# Mutating a minibinder against papillomavirus E6

The target is protein E6 from Papillomaviridae.

Target sequence: MARPRPMLGKLCMWCHEPLTNLDALNFLECNLSMVWRNGTPYGACKACVEFQCFLEVYLHSEGDYRPREVAQEVGRSLCDVRVRCWSCSKPLTKNEKQEIELLGKPLTKVRHKEWRALCYNCGLPRHDREWLPVIEGDCSI

Starting binder sequence: MAENREMPKWLKEVMEEAEKEGMTPEEFNQYLVKGVDAEGLDFVLNPEDQNVSEEEFNRRKDAAYEFHQDMKERLKKVRQ

Backbone model:
């Protein structure tokens, strides 16, 4: 059964550009919420999400915590805690959170008791990967 | 791993361009903070945070748009 693309063509609330197919897919994959105002639906394009998500952590980090410390603070297993990637905003999978626990990798606390870490793809050795702002044009590989 | 969070290359380049225009590092940090705080990332991550007045929403949306356009222009300068 074909899945509708409800965000295709909606405006990005930041850059005011219509969402492309990839933006609409990314919006769904990141479990983002549409914003309705006066009959106008807004979303967020992939580039703007990545731009703002990185800056949030860069500017508003409240420190790094070990996985046990996170679980203790929230009173739940880390696998039951929503953790978003600070580079792409995607929620980490159970396997990614299990790897974080196994290797003792830190999580970053941001305001409002929210948690960030790097997903597997963004945690590769080069943190300046293709998910950073698309307008930088740094892809002469 | 946490110790390897460096300012990305694109942001360093923007900061250096802003310093050439006379912006101190402190002013640049404040520019980033005000821009990020104006934006509605919280709106799309946490739908309960969308419970604000139409005026507040439009103010933040317009401020975030202006920040994104200004940052885009700065990136163009450093990439020429």
């Amino acid at each position: 059964m074909a899945r509708p693309r409800p965000m295709l063509g909606k405006l990005c609330m930041w850059c005011h550009e219509p969402l492309t197919n990839l933006d609409a897919l990314n919006f769904l994959e990141c479990n983002l919420s549409m914003v309705w105002r006066n009959g106008t639906p807004y979303g967020a394009c992939k580039a703007c999400v990545e731009f703002q998500c990185f800056l949030e952590v860069y500017l508003h980090s409240e420190g790094d915590y070990r996985p046990r410390e996170v679980a203790q603070e929230v009173g739940r297993s880390l696998c039951d805690v929503r953790v978003r990637c600070w580079s792409c905003s995607k929620p980490l999978t159970k396997n990614e959170k299990q790897e974080i626990e196994l290797l003792g990798k830190p999580l970053t606390k941001v305001r409002h008791k929210e948690w960030r870490a790097l997903c597997y793809n963004c945690g590769l050795p080069r943190h300046d990967r293709e998910w950073l702002p698309v307008i930088e044009g740094d892809c002469s590989i | 791993m946490a110790e390897n969070r460096e300012m990305p290359k694109w942001l360093k380049e923007v900061m250096e361009e802003a310093e050439k225009e006379g912006m101190t590092p402190e002013e640049f940090n404040q520019y980033l903070v005000k821009g990020v705080d104006a934006e509605g990332l919280d709106f799309v991550l946490n739908p309960e945070d969308q419970n604000v007045s139409e005026e507040e929403f439009n103010r933040r949306k317009d401020a975030a748009y202006e920040f994104h356009q200004d940052m885009k222009e700065r990136l163009k300068k450093v990439r020429q």

All structures here are computer models, and every effect on binding is predicted from them rather than measured.

## Round 1: Met7Leu

Problem: Met7, in the binder's opening loop, rests against target Tyr58. What happens when leucine takes its place?

Solution: The modelled interface is essentially unchanged, so the starting design remains the incumbent. Leu7 also meets target Tyr58, suggesting that either medium-sized nonpolar side chain can cover this ring.

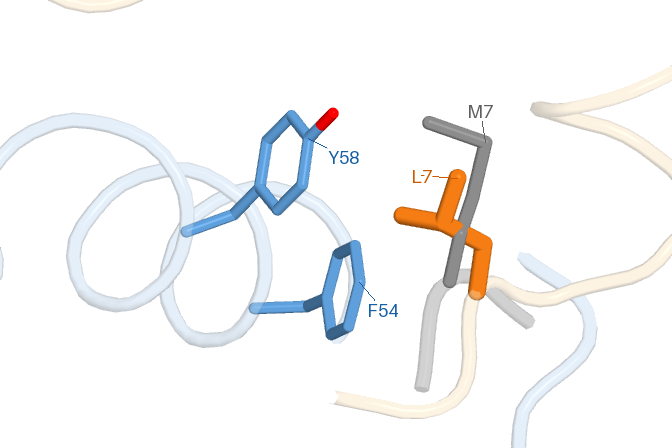
Met7Leu beside target Phe54 and Tyr58, with the old side chain gray, the new one orange and target residues blue. These views use one predicted model apiece and draw its polar contacts as dashes; some don't hold up in repeat predictions, and the text doesn't count them.

## Round 2: Ala64Leu

Problem: Ala64, in binder helix 4, only grazes target Trp14. How does the larger leucine fare?

Solution: The modelled interface holds steady, and the incumbent stays. Leu64 packs against target Trp14, but binder Glu39 loses both its contact with that ring and its hydrogen bond to target Gln52. The gain and losses may cancel.

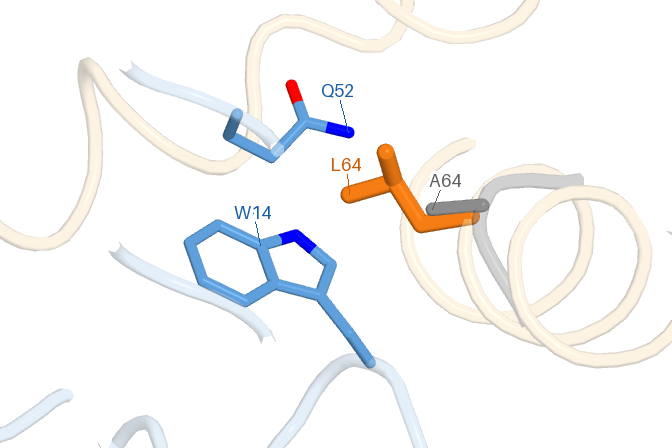
Ala64Leu with target Trp14 and Gln52.

## Round 3: Leu41Arg

Problem: Leu41, in binder helix 3, nestles among target Trp14, Gln52, Cys53 and Glu56. What does arginine do here?

Solution: The modelled interface deteriorates sharply, and the mutation is dropped. The variant cannot be placed reliably on the target, so its contacts are unknown. A long, charged side chain probably fits poorly where leucine was packed, even with target Glu56 nearby to offer an opposite charge.

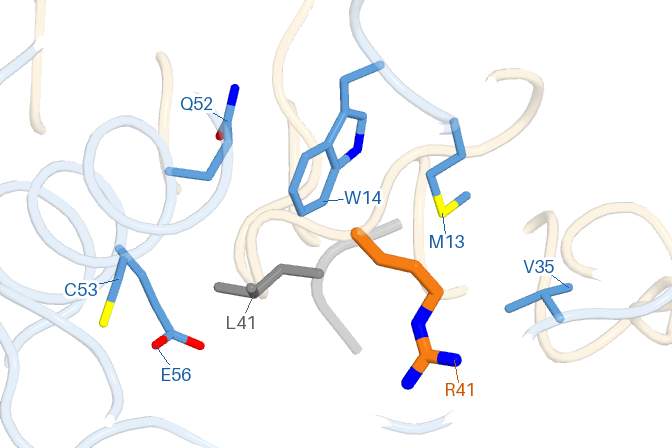
Leu41Arg, overlaid on the earlier design's pose, with target Trp14, Gln52, Cys53 and Glu56.

## Round 4: Lys61Thr

Problem: Lys61, in binder helix 4, lies against target Tyr42. What follows from a change to the short, polar threonine?

Solution: The modelled interface comes out about even, so Lys61 stays. Thr61 trades the tyrosine contact for a hydrogen bond to target Arg37, while binder Glu39 loses its contacts with target Trp14 and Gln52. The new bond may simply offset what is lost.

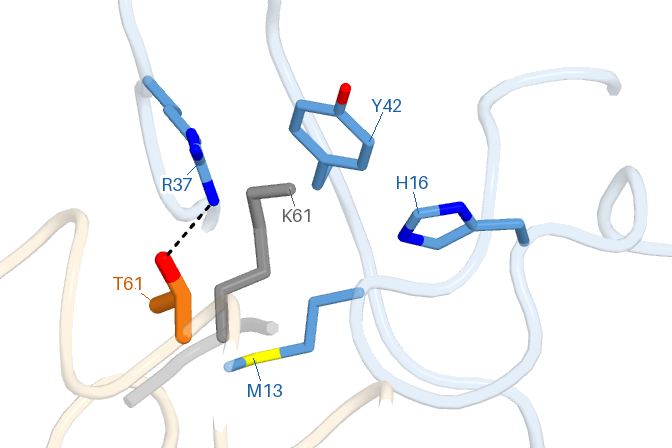
Lys61Thr with target His16, Arg37 and Tyr42.

## Round 5: Arg79His

Problem: Arg79, near the end of binder helix 4, brushes target Glu136 and Asp138. Does histidine change the picture?

Solution: The modelled interface fares much the same, and the incumbent stands. His79 makes no lasting contact with the target. The arginine probably contributes little, since loose charge pairs at an exposed edge are largely screened by water.

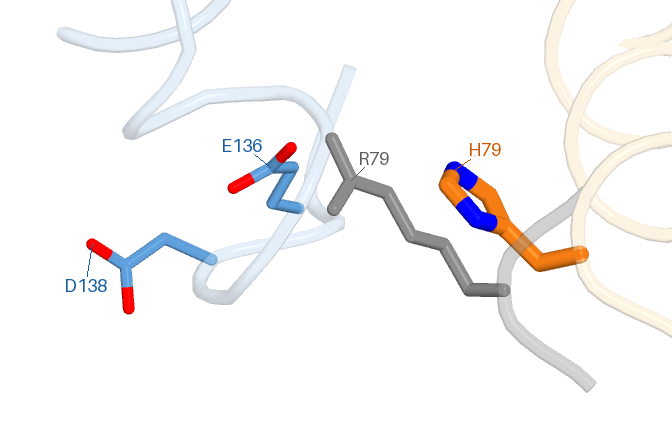
Arg79His with target Glu136 and Asp138.

## Round 6: His68Trp

Problem: His68, in binder helix 4, touches target Trp14 and Cys48. What is the effect of tryptophan's larger ring system?

Solution: The modelled interface deteriorates, so His68 is retained. Trp68 keeps both contacts and adds target Phe51 and Gln52. However, binder Glu39 loses its contacts with target Trp14 and Gln52, and binder Leu11 switches from target Tyr58 to Phe54. The bulk may unsettle neighbouring interactions by more than the added packing repays.

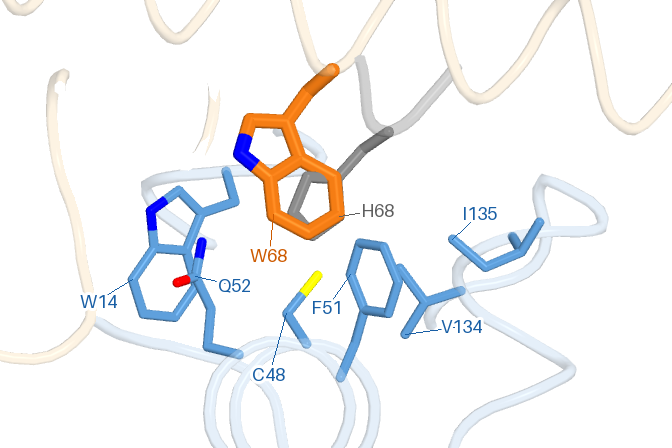
His68Trp with target Trp14, Cys48, Phe51 and Gln52.

## Round 7: Phe67Glu

Problem: Phe67, in binder helix 4, packs against target Phe51 and Leu55. How does glutamate compare?

Solution: The modelled interface deteriorates severely, and the incumbent keeps Phe67. No dependable pose emerges for the variant. The likely cause is that glutamate removes aromatic packing and presents a charge to a hydrophobic patch, where nothing would compensate for the water it must shed.

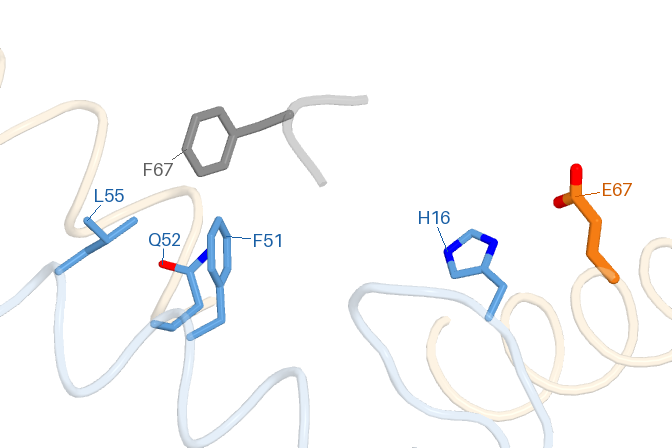
Phe67Glu, overlaid on the earlier design's pose, with target Phe51 and Leu55.

## Round 8: Met71Phe

Problem: Met71, one turn further along binder helix 4, also leans on target Phe51. What happens with phenylalanine here?

Solution: The modelled interface improves, and Met71Phe joins the incumbent. Phe71 keeps the contact with target Phe51, while binder Trp10 gains target Phe54 and loses Pro133. A rigid aromatic ring plausibly fits against the target's ring better than flexible methionine does, and gives up less freedom on binding.

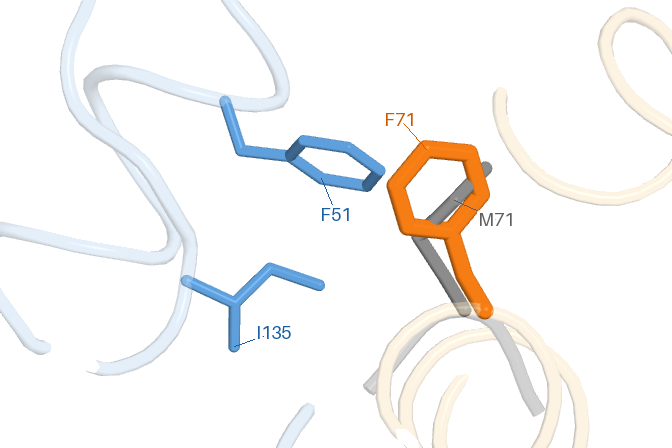
Met71Phe with target Phe51 and Ile135.

## Round 9: His68Gln

Problem: In the new incumbent, binder His68 sits against target Cys48. What comes of exchanging its ring for glutamine's amide?

Solution: This time the modelled interface deteriorates, and histidine stays. Gln68 touches target Trp14 instead of Cys48, binder Glu39 loses its packing against that tryptophan, and binder Asp42 approaches the like-charged target Glu56. Glutamine may fill this site less well than histidine, whereas tryptophan may overfill it.

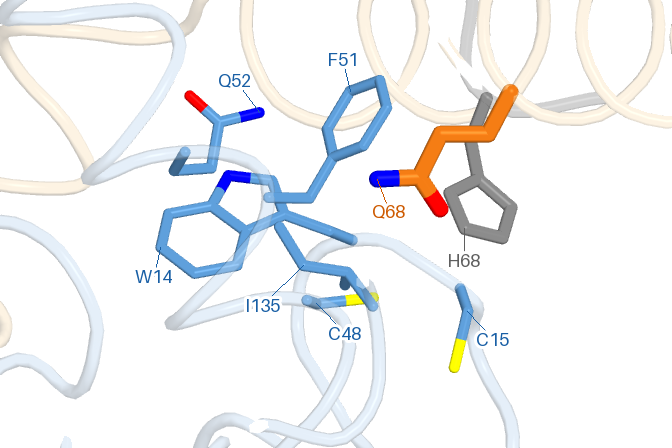
His68Gln with target Trp14, Cys48, Phe51 and Gln52.

## Round 10: Lys72Leu

Problem: Lys72, in binder helix 4, contacts target Ile135. How does the design respond to leucine?

Solution: The modelled interface deteriorates markedly, so Lys72 remains. Leu72 meets target Pro133 instead. Further away, binder Trp10, Leu11 and Val36 lose target Phe54, Tyr58 and Leu59 respectively, although other contacts form along binder helix 2. This reshuffled hydrophobic packing may be the cost, but the local contacts do not explain why it happens.

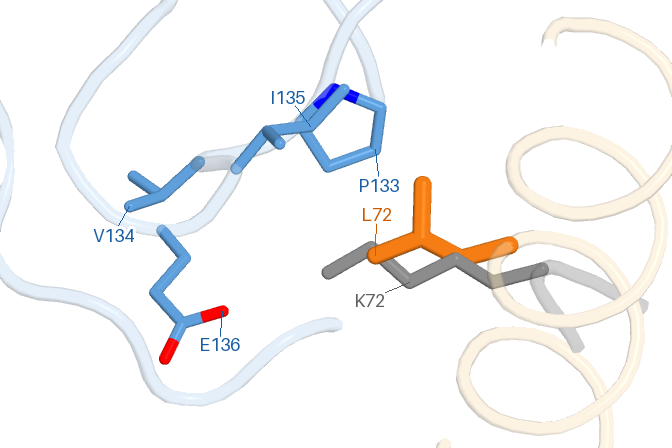
Lys72Leu with target Pro133 and Ile135.

## Round 11: Ala64Ser

Problem: Binder Ala64 now packs against target Trp14. What does adding a hydroxyl group, to make serine, do?

Solution: The modelled interface improves, and Ala64Ser is carried forward with Met71Phe. Ser64 only skims target Trp14 and shows no hydrogen bond to the target. Binder Glu39 shifts its packing from target Trp14 and Gln52 to Met13, and binder Arg5 reaches target Phe54. These contacts offer no clear explanation, so the benefit may be indirect.

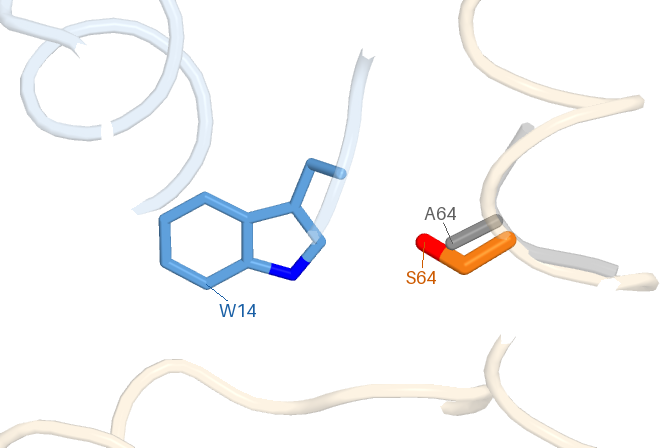
Ala64Ser with target Trp14.

## Round 12: Leu41Asn

Problem: Binder Leu41 currently rests on target Cys53. What happens with asparagine, which is similar in size but polar?

Solution: The modelled interface deteriorates steeply, and leucine is kept. Asn41 has no stable target contact, the binder shifts its pose, and binder Glu39 loses its backbone hydrogen bond to target Trp14. Together with the arginine result, this suggests that the site needs a nonpolar side chain to hold the binder in place.

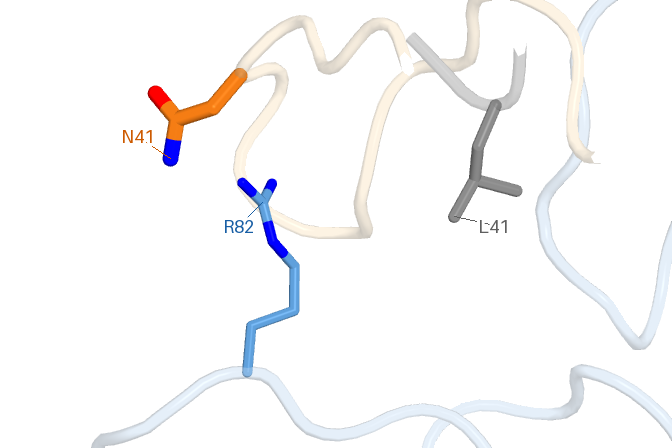
Leu41Asn, with the old binder overlaid on the new pose and target Arg82 shown.

## Round 13: Met7Trp

Problem: Binder Met7 still lies against target Tyr58. How does tryptophan fare in this loop position?

Solution: A large deterioration of the modelled interface leaves the incumbent in place. Trp7 still touches target Tyr58, while binder Arg5 loses target Phe54, a change that hardly accounts for so large an effect. Since leucine is tolerated here, the bulky double ring may be hard for the loop to accommodate.

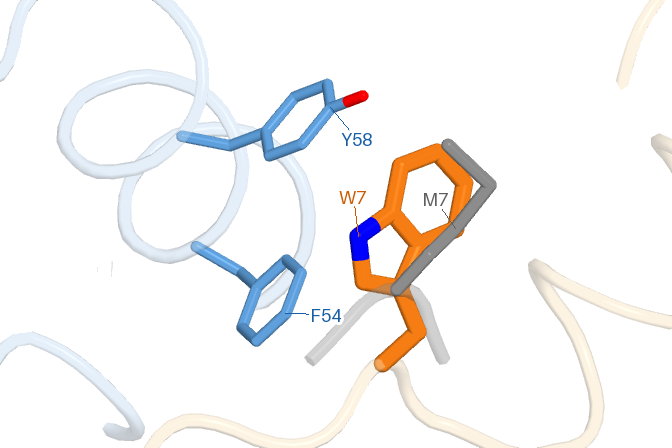
Met7Trp with target Phe54 and Tyr58.

## Round 14: Glu39Leu

Problem: Glu39, in the loop between binder helices 2 and 3, touches target Met13 and makes a backbone hydrogen bond to target Trp14. What does leucine change?

Solution: The modelled interface improves, and the incumbent takes on Glu39Leu. Leu39 keeps the backbone bond and packs against both target Met13 and Trp14. Nearby, binder Val44 gains target Met13, and binder Val36 and Leu41 engage target Glu56. Leucine probably suits the nonpolar methionine and tryptophan surfaces better than a carboxylate does.

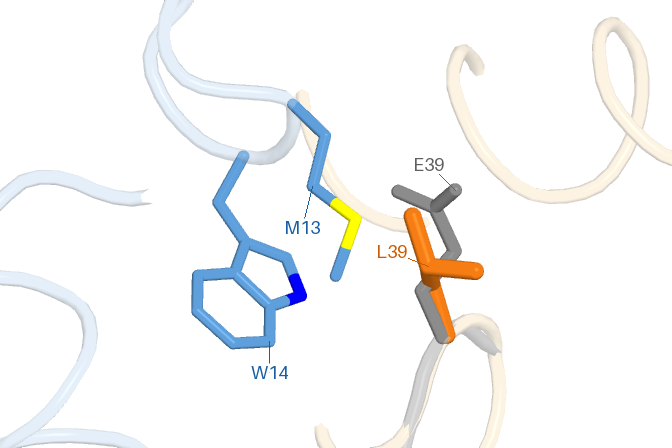
Glu39Leu with target Met13 and Trp14.

## Round 15: His68Arg

Problem: Binder His68 now contacts target Trp14, Cys48, Phe51 and Gln52, and hydrogen-bonds to the last. How does arginine compare?

Solution: The modelled interface stays about level, so His68 remains. Arg68 preserves the packing against target Trp14, Cys48 and Phe51, along with the bond to Gln52. Its flexible stem and flat, hydrogen-donating tip may reproduce histidine's role better than tryptophan or glutamine, though those mutations were made in earlier incumbents.

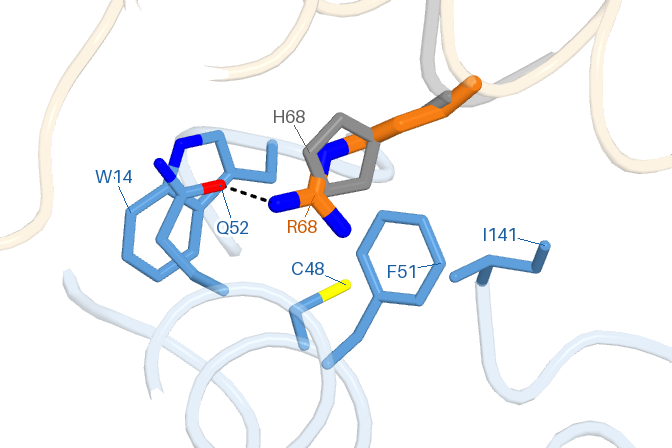
His68Arg with target Trp14, Cys48, Phe51 and Gln52.

## Round 16: Phe43Val

Problem: Phe43, in binder helix 3, covers target Met13 and Val35. What follows from shrinking it to valine?

Solution: The modelled interface is neither better nor worse to any clear degree, and Phe43 stays. Val43 scarcely reaches either target residue. The ring's packing therefore seems dispensable, a reminder that a visible contact need not be an important one.

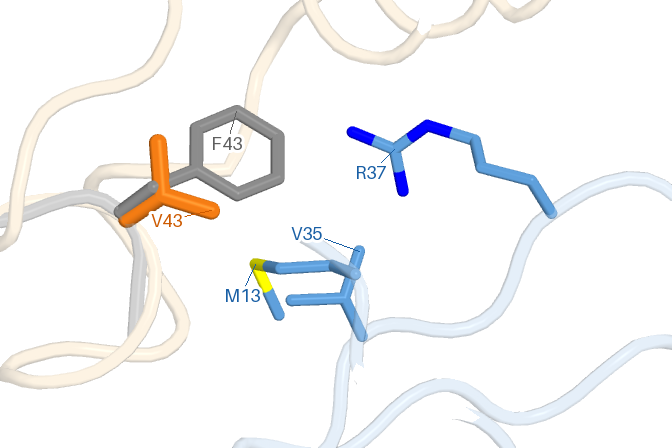
Phe43Val with target Met13 and Val35.

## Round 17: Arg5Lys

Problem: Arg5, in the binder's opening loop, forms a salt bridge with target Asp64 and both touches and hydrogen-bonds to target Thr108. What does lysine do in its place?

Solution: The modelled interface holds its ground, and the incumbent is retained. Lys5 gives up those interactions and lies against target Phe54 and Trp86. Either the new packing compensates, or the polar contacts contribute little to begin with.

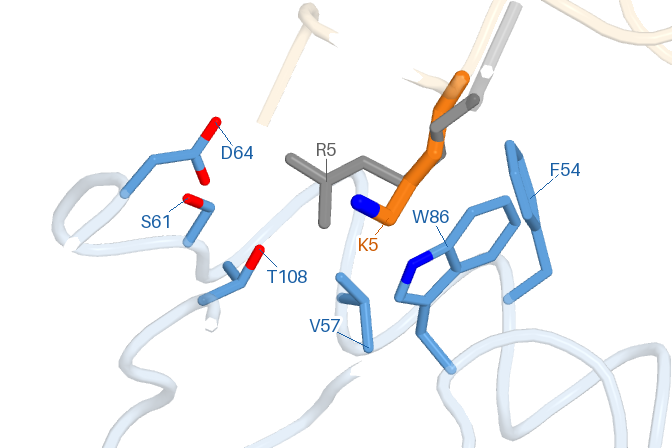
Arg5Lys with target Phe54, Asp64, Trp86 and Thr108.

## Round 18: Leu41Pro

Problem: Binder Leu41 packs against target Trp14 and Cys53, and its backbone hydrogen-bonds to target Glu56. What is the effect of proline?

Solution: The modelled interface shows no real net change, so leucine stays. Pro41 lacks the backbone bond but fits against target Trp14, Gln52, Cys53 and Glu56. Unlike arginine and asparagine, it supplies a compact nonpolar surface, and its position near the start of helix 3 probably lets the backbone tolerate its ring.

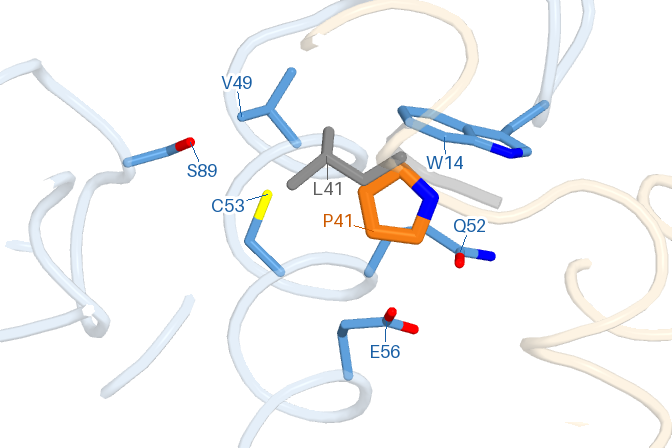
Leu41Pro with target Trp14, Gln52, Cys53 and Glu56.

## The final design

The best design is the incumbent from round 14, carrying Glu39Leu, Ala64Ser and Met71Phe. Its modelled interface improves greatly on that of the starting design and is predicted with confidence.

Final binder sequence: MAENREMPKWLKEVMEEAEKEGMTPEEFNQYLVKGVDALGLDFVLNPEDQNVSEEEFNRRKDASYEFHQDFKERLKKVRQ

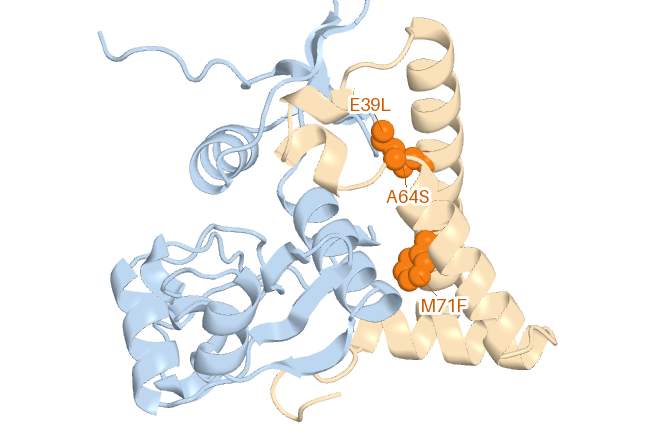
The final complex, with the target pale blue, the binder pale orange and the side chains changed by Glu39Leu, Ala64Ser and Met71Phe as orange spheres.

## What this target wants from a binder

The predictions favor hydrophobic cover for the target helix bearing Phe51, Phe54, Leu55, Tyr58 and Leu59. Phenylalanines at binder positions 67 and 71 meet target Phe51, and a medium-sized nonpolar residue at binder position 7 meets target Tyr58. Binder Trp10, Leu11, Leu32, Val33 and Val36 extend this cover, though no mutation tests them.

Around target Met13, Trp14 and Cys53, the models prefer leucine at binder position 39 and a compact nonpolar residue, leucine or proline, at 41. Binder position 68 does best with histidine or arginine, which combine packing with a hydrogen bond to target Gln52. Serine at binder position 64 and lysine at 72 are favored for less evident reasons, while 5, 43, 61 and 79 each tolerate the one substitution tried.

The predictions argue against charged or polar side chains at binder position 41, a negative charge at 67, tryptophan at 7 or 68, glutamine at 68 and leucine at 72. They favor side chains matched to each patch in size and polarity over bulk or hydrophobicity alone.